# Designing a minibinder against endoribonuclease YbeY

The target is the bacterial endoribonuclease YbeY.

Target sequence: MGKVNFEITTTALKGTLPRVPFENIKRKILGDSYDLSLVLIGDTLGKRLNKEHKNKNAPTNVLSFPLAKSEGEIFLNVRRAQRDARKFGHTPHEHVAFLFIHGCLHLKGFAHSRKMEEEEELLLKKLLK

Starting binder sequence: MSREEKETNMRLIVMVLEELLGQLSPEDQAKLEADWRELLAEVAKPDFDFEKIVEIKRRMYRKINEARA

In silico complex, binder last:
Amino acid sequence: MGKVNFEITTTALKGTLPRVPFENIKRKILGDSYDLSLVLIGDTLGKRLNKEHKNKNAPTNVLSFPLAKSEGEIFLNVRRAQRDARKFGHTPHEHVAFLFIHGCLHLKGFAHSRKMEEEEELLLKKLLK
Amino acid sequence: MSREEKETNMRLIVMVLEELLGQLSPEDQAKLEADWRELLAEVAKPDFDFEKIVEIKRRMYRKINEARA
């Protein structure tokens, strides 16, 4: 049932995929009517995408792109996020969720700022319970 | 969205779909061949229709997810 306008596509990744509640997070931040595509990628594709994109202010583990007014796409390097988690005081599960929240807030219109960072941490604690 | 942003997004769409297709069996790749050709043909047009490109992308993601299910 595609009521939430949310699709997840996974590249070939080693190991188990994270059990992050992506759909709930997407619904809470972007709403039911926003059409979101999430692509879970690994290091090989992540490196290629970063090389092509050249966005210096975006986190290297997540890229978000508005495609229309109520449509967007997020590429999330799951394995890089899991490896970097300890540096941020997160579990691997928490950090994948944190970066997805980051991508959703960007699509919602937040600029990278202290306000956005505060919102990310609040949403992480609220939505991963 | 500016033309430059659309062109950047089209390149990323093609790059991701190329990777996903390469992970499928030859049989499943064949099922997507028409969509892939349609995508590449539209991307190559000087007057490409970005909404059409996004629709082809959605259709291909759906078929890829079904093939891998």

All structures and binding outcomes here are computed predictions, not measurements.

## 1. V16R/Q23L/K57R

In the starting binder, our first reference, Val16 sits against target Leu45, Leu49 and Phe75. Binder Gln23 touches target Thr11 and hydrogen-bonds to the Ala12 backbone, while binder Lys57 forms a salt bridge with target Glu73.

This variant is predicted to bind more weakly than the reference. Arg16 pairs with target Glu73 but leaves Leu49, Leu23 loses the backbone bond, and Arg57 adds target Leu67 and Glu71. Putting charge into a hydrophobic patch may be costly, though the three substitutions cannot be separated here.

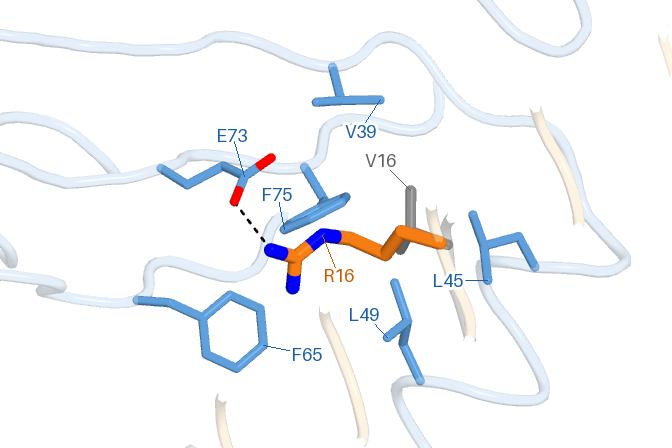
V16R is shown with the old side chain in gray, the new one in orange, and target residues including Leu45, Leu49, Glu73 and Phe75 in blue. Each close-up shows one of several predicted models, with close polar atoms joined by dashes; the text follows the consensus of the predictions, so the two can differ.

## 2. M15A/E55R

Met15, on the binder's first helix, lies against target Arg48, Leu49 and Glu52. Glu55, on its third helix, makes no lasting target contact.

Predicted binding is judged better, and this variant becomes the reference. Ala15 only grazes target Leu45 and Arg48, and Arg55 stays off the interface. Elsewhere, binder Met1 gains target Phe65 and Pro66, and binder Thr8 gains target Glu52. The smaller side chain may let the helix settle differently, though a charge effect from E55R is also possible.

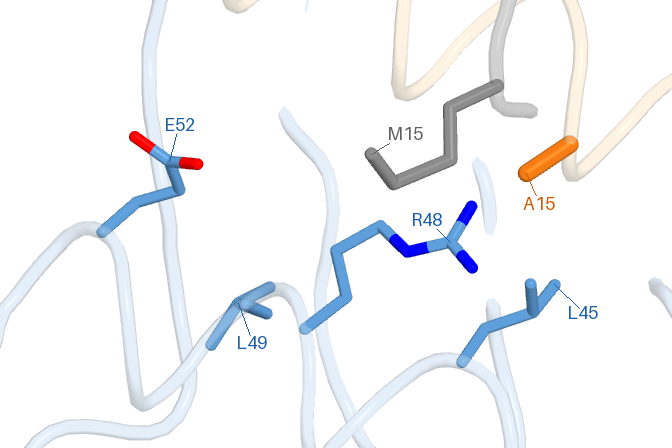
M15A is shown with target Leu45, Arg48, Leu49 and Glu52.

## 3. L20M

Binder Leu20, in the first helix, touches Thr11 in a target loop.

Introducing L20M is expected to lower binding. Met20 reaches target Thr9 as well, but binder Met1 and Thr8 lose contact with target Phe65. The longer, more flexible side chain may shift the helix at the expense of its other end.

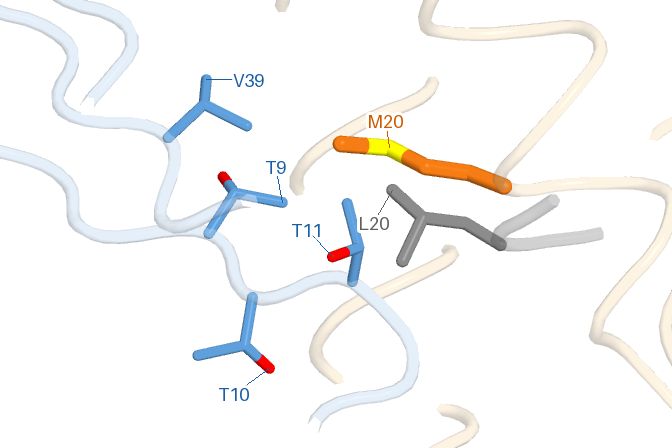
L20M is shown with target Thr9, Thr10, Thr11 and Val39.

## 4. N9L/R58H/R68H

Binder Asn9 touches target Phe65 and hydrogen-bonds to Glu73. In the binder's third helix, Arg58 forms salt bridges with target Asp35 and Glu71, and Arg68 hydrogen-bonds to target Thr10, including its backbone.

The variant is predicted to bind more weakly than the reference. Leu9 gains target Phe75 but loses the Glu73 bond, His58 keeps only a hydrogen bond to target Glu71, and His68 disengages. The lost polar interactions probably share the blame.

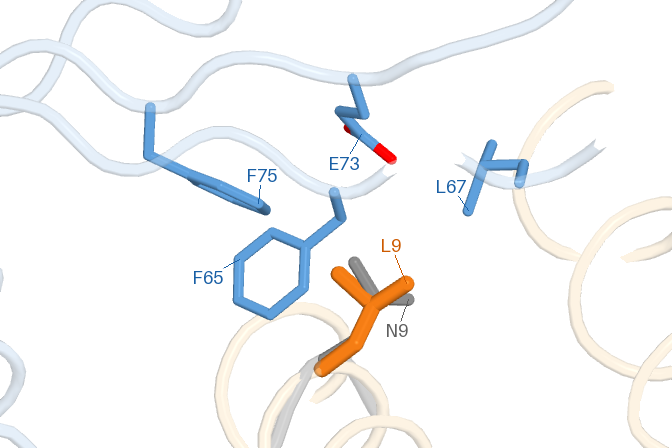
N9L is shown with target Phe65, Leu67, Glu73 and Phe75.

## 5. E19Q/V54E/R68Y

Binder Glu19 and Arg68 hydrogen-bond to the target backbone at Ala12 and Thr10, respectively. Binder Val54 rests on target Leu67.

Against the reference, modelled binding comes out far worse. Gln19 touches target Leu45 and Tyr68 touches target Thr11 and Leu13, neither keeping its backbone bond. Glu54 trades a hydrophobic contact for a place near target Glu71. Both charge repulsion and lost hydrogen bonds are plausible causes.

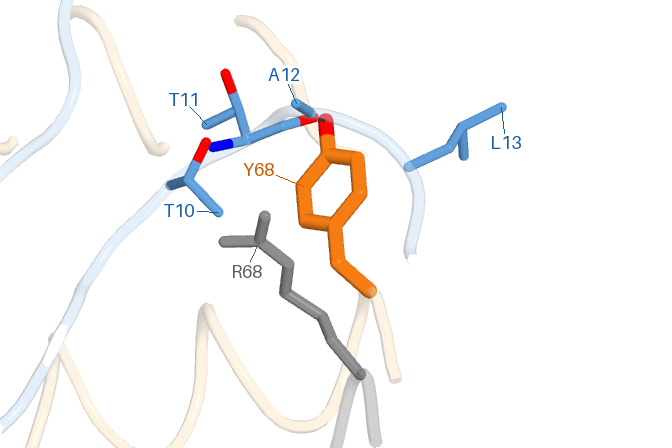
R68Y is shown with target Thr10, Thr11, Ala12 and Leu13.

## 6. R68Y

This time only binder Arg68, the hydrogen-bond partner of target Thr10, changes.

Introducing R68Y is predicted to lower binding sharply. Tyr68 lies against target Thr11 and bonds to the Ala12 backbone, but Thr10 is released, and binder Met1 and Thr8 lose contacts too. This substitution suffices for a large drop, probably because tyrosine cannot reproduce arginine's flexible reach and hydrogen-bond donors.

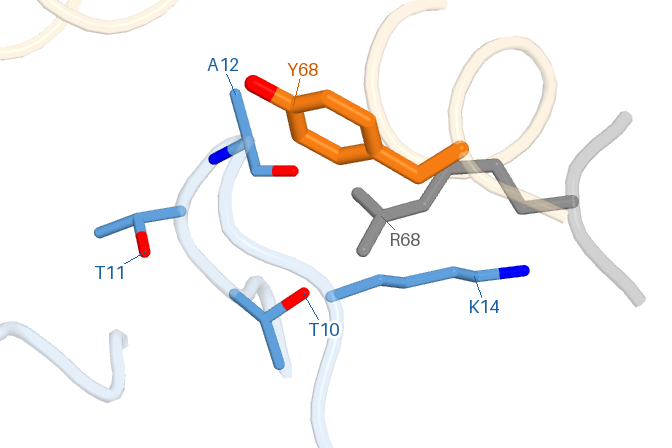
R68Y is shown with target Thr10, Thr11, Ala12 and Lys14.

## 7. K57R

Lys57, on the binder's third helix, forms a salt bridge with Glu73 on a target strand.

The K57R variant is expected to bind more weakly than the reference. Arg57 keeps that bridge, adds another to target Glu71 and touches Leu67, so the local contacts do not explain the result. The cost may lie farther away, where binder Met1 loses target Phe65 and Pro66, and binder Thr8 loses target Glu52.

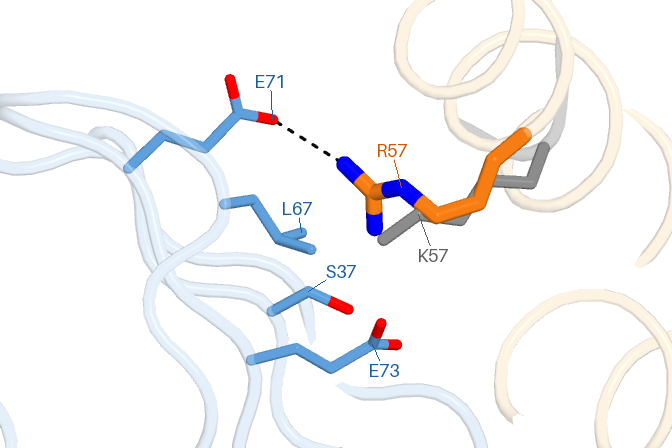
K57R is shown with target Ser37, Leu67, Glu71 and Glu73.

## 8. L12F/V16L

These positions lie a turn apart on the binder's first helix. Leu12 contacts target Arg48, Phe65 and Phe75, and Val16 contacts target Val39, Leu45 and Phe75.

Computed binding is judged worse than the reference's. Phe12 spreads onto target Leu49 and Leu63, while Leu16 loses target Phe75. Enlarging both neighbors may overcrowd this hydrophobic patch.

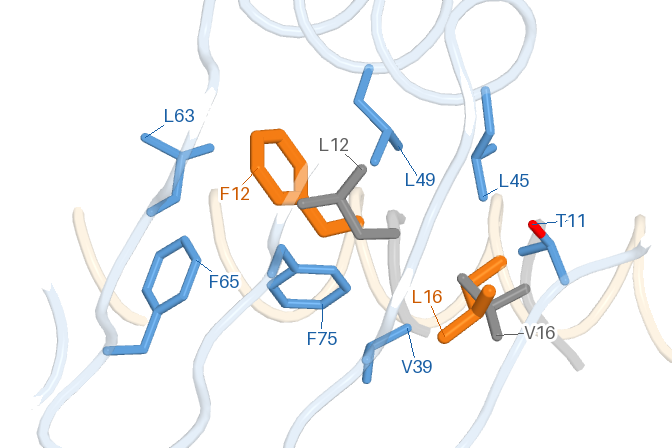
L12F/V16L is shown with target residues including Val39, Leu45, Leu49, Leu63, Phe65 and Phe75.

## 9. N9W

Asn9, in the binder's first helix, sits against target Phe65 and hydrogen-bonds to Glu73.

Introducing N9W is expected to raise binding, and it joins M15A/E55R in the reference. Trp9 contacts target Phe65, Leu67 and Phe75 while still bonding to Glu73. The indole probably suits this site because it combines a broad hydrophobic face with an NH donor, which the earlier leucine lacks.

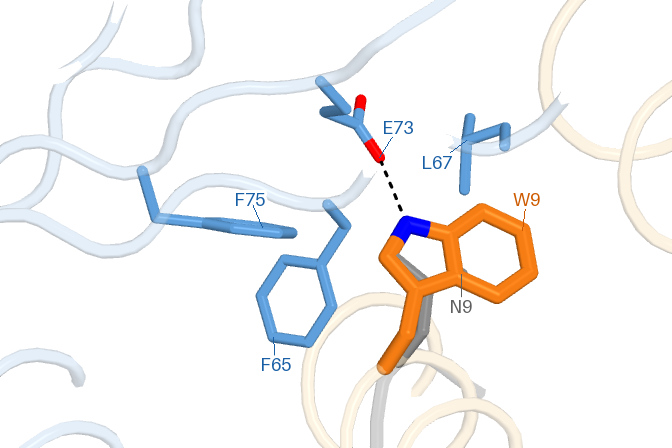
N9W is shown with target Phe65, Leu67, Glu73 and Phe75.

## 10. L12F/A41R

Binder Leu12 now touches target Leu49, Glu52, Phe65 and Phe75. Ala41, in the binder's second helix, has no stable target partner.

This variant is predicted to bind on par with the reference, and it is not kept. Phe12 adds target His53 and Leu63, but binder Ile13 loses target Phe75, perhaps cancelling the gain. Arg41 remains unengaged. This hints that V16L is the liability in variant 8, although the reference has since changed.

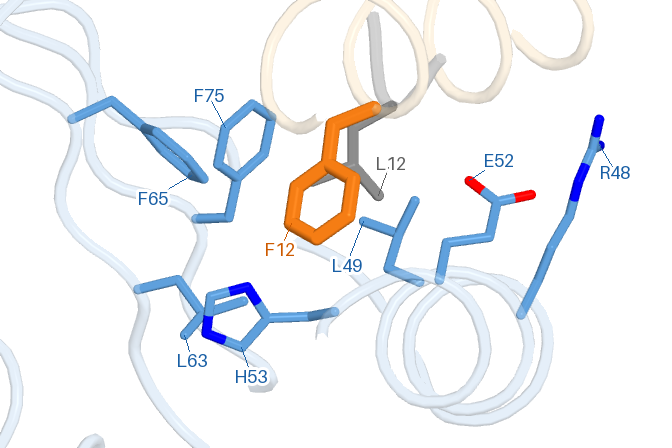
L12F is shown with target residues including Leu49, His53, Leu63, Phe65 and Phe75.

## 11. E19V/A30R/E66R

Binder Glu19 bonds to the backbone of target Ala12 and touches Leu45. Binder Ala30 and Glu66 make no persistent contact.

Predicted binding is judged equivalent, so the reference stands. Val19 retains only target Leu45, and neither arginine finds a partner. The backbone bond from position 19 appears dispensable.

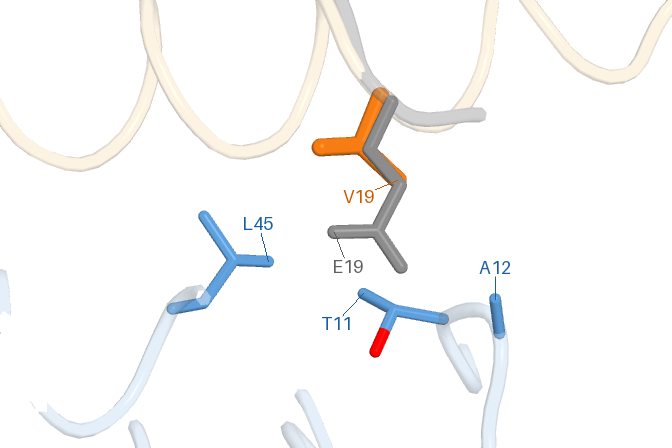
E19V is shown with target Thr11, Ala12 and Leu45.

## 12. E4P/K57Y/Y61L

Binder Glu4 is off the interface. Binder Lys57 and Tyr61 share target Glu73, through a salt bridge and a hydrogen bond respectively, and Tyr61 also touches target Val39.

Introducing these substitutions is predicted to raise binding, and all three enter the reference. Tyr57 lies against target Glu73 and hydrogen-bonds to it, Leu61 only brushes the target's strands, and Pro4 makes no regular contact. Binder Arg58 gains a salt bridge to target Glu7, and binder Leu20 gains target Thr9. Moving the aromatic ring one helical turn may improve the fit, but no single substitution can be credited.

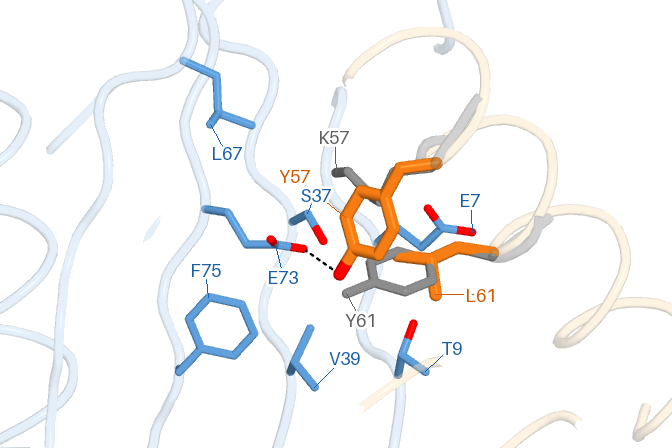
K57Y/Y61L is shown with target residues including Glu7, Thr9, Ser37, Val39 and Glu73.

## 13. I13Q/L61N

Binder Ile13 makes only glancing contact with target Glu73 and Phe75, as does binder Leu61 with target Glu7, Thr9, Ser37 and Glu73.

The variant is expected to bind far more weakly than the reference. Gln13 hydrogen-bonds to target Glu73, and Asn61 to target Glu7 and Thr9, while binder Arg58 loses its bridge to target Glu7. The new bonds may not repay the cost of stripping water from polar groups, and the hydrophobic originals may also support the binder's fold.

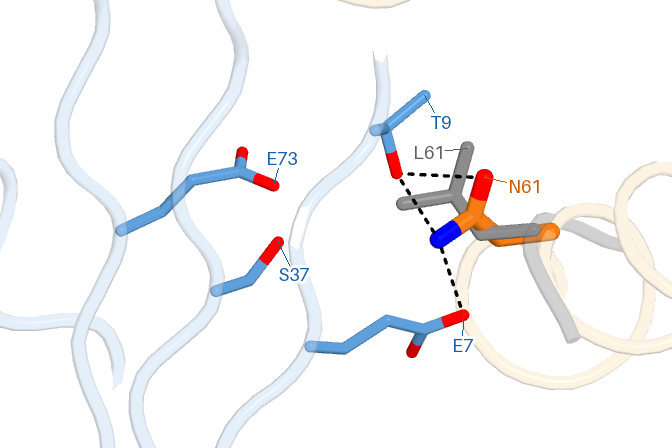
L61N is shown with target Glu7, Thr9, Ser37 and Glu73.

## 14. V54M/R62K

On the binder's third helix, Val54 rests on target Leu67 and Arg62 skims target Glu7.

Modelled binding is judged far worse than the reference's. Lys62 behaves much like the arginine, whereas Met54 extends to target Phe65. Binder Trp9 loses target Leu67 and picks up Leu63 and Ser64, suggesting that methionine pushes it out of a favorable position.

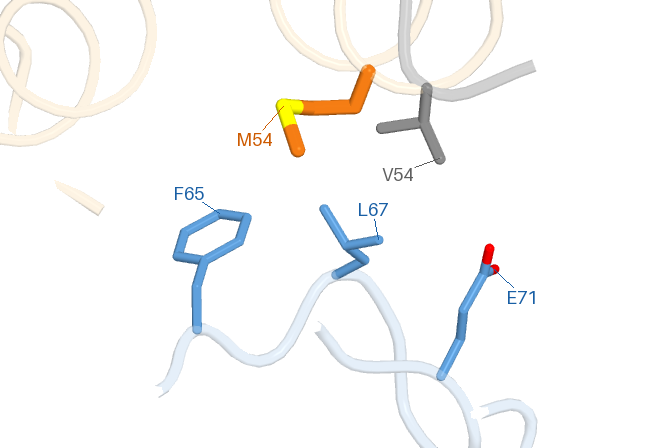
V54M is shown with target Phe65, Leu67 and Glu71.

## 15. I13Q/L20Y/L61G

Binder Leu20 contacts target Thr9 and Thr11, while binder Ile13 and Leu61 lightly touch the target's strands.

Introducing this set is predicted to lower binding greatly. Tyr20 bonds to the backbone of target Thr9, Gln13 grazes target Phe75, and Gly61 loses contact. Glycine may destabilize the third helix. As in variant 13, both Ile13 and Leu61 are replaced, so their roles remain entangled.

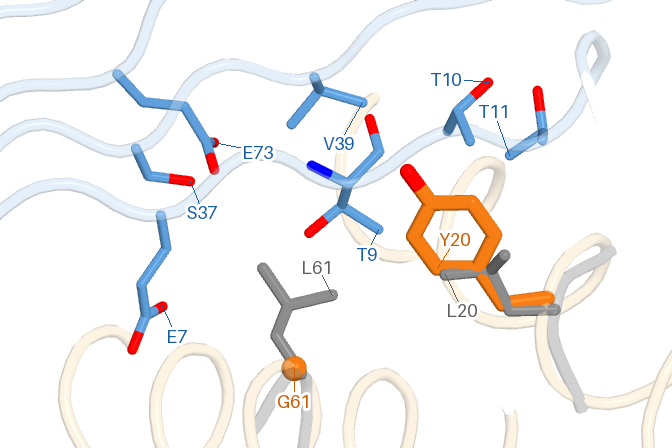
L20Y/L61G is shown with target residues including Glu7, Thr9, Thr10, Thr11 and Ser37.

## 16. E19M

Binder Glu19 touches target Ala12 and Leu45 and bonds to the Ala12 backbone.

The E19M variant is expected to match the reference in binding, and it is not carried forward. Met19 exchanges the hydrogen bond for contact with target Thr11 and Thr44, keeping Leu45. Together with E19V, this suggests a tolerant position.

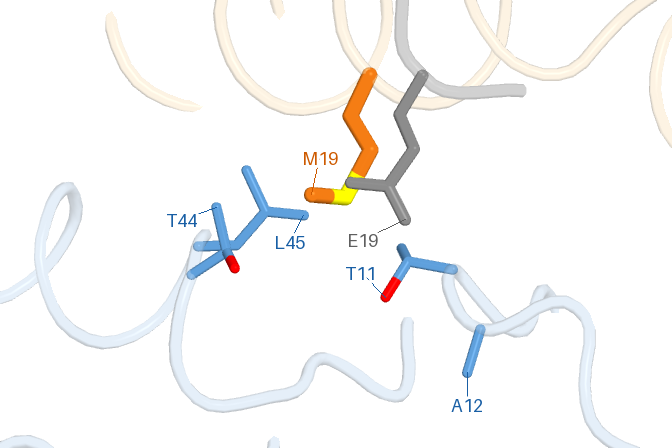
E19M is shown with target Thr11, Ala12, Thr44 and Leu45.

## The final design and what the predictions favor

The best design is variant 12, which carries E4P/N9W/M15A/E55R/K57Y/Y61L. It is predicted to bind far better than the starting binder, with a confidently modelled interface.

Final sequence: MSRPEKETWMRLIVAVLEELLGQLSPEDQAKLEADWRELLAEVAKPDFDFEKIVRIYRRMLRKINEARA

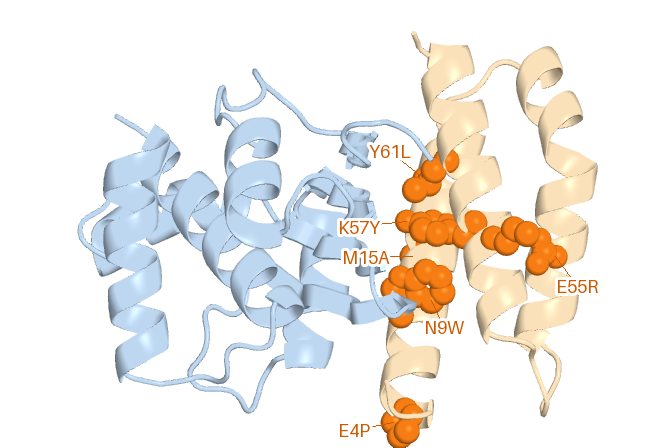
The final complex is shown with the target in pale blue, the binder in pale orange, and side chains that differ from the start as orange spheres.

On the binder's first helix, the predictions favor hydrophobic coverage of target Phe65 and Phe75. Tryptophan at position 9, which also bonds to target Glu73, is the one gain traced to a single substitution. Binder Leu12, Val16 and Leu20 complete this face, beside a small Ala15. Position 12 can tolerate phenylalanine, and position 19 accepts valine or methionine.

On the binder's third helix, they favor compact Val54 against target Leu67, Tyr57 paired with Leu61 near target Glu73, Arg58 among target Glu7, Asp35 and Glu71, and Arg68 reaching the backbone of target Thr10.

The predictions argue directly against L20M, K57R and especially R68Y. Combined variants also caution against larger or charged side chains at binder positions 16 and 54, and against giving up the hydrophobic residues at 13 and 61 together. Several weaker-ranked variants add local contacts, so check what a new side chain costs across the rest of the interface.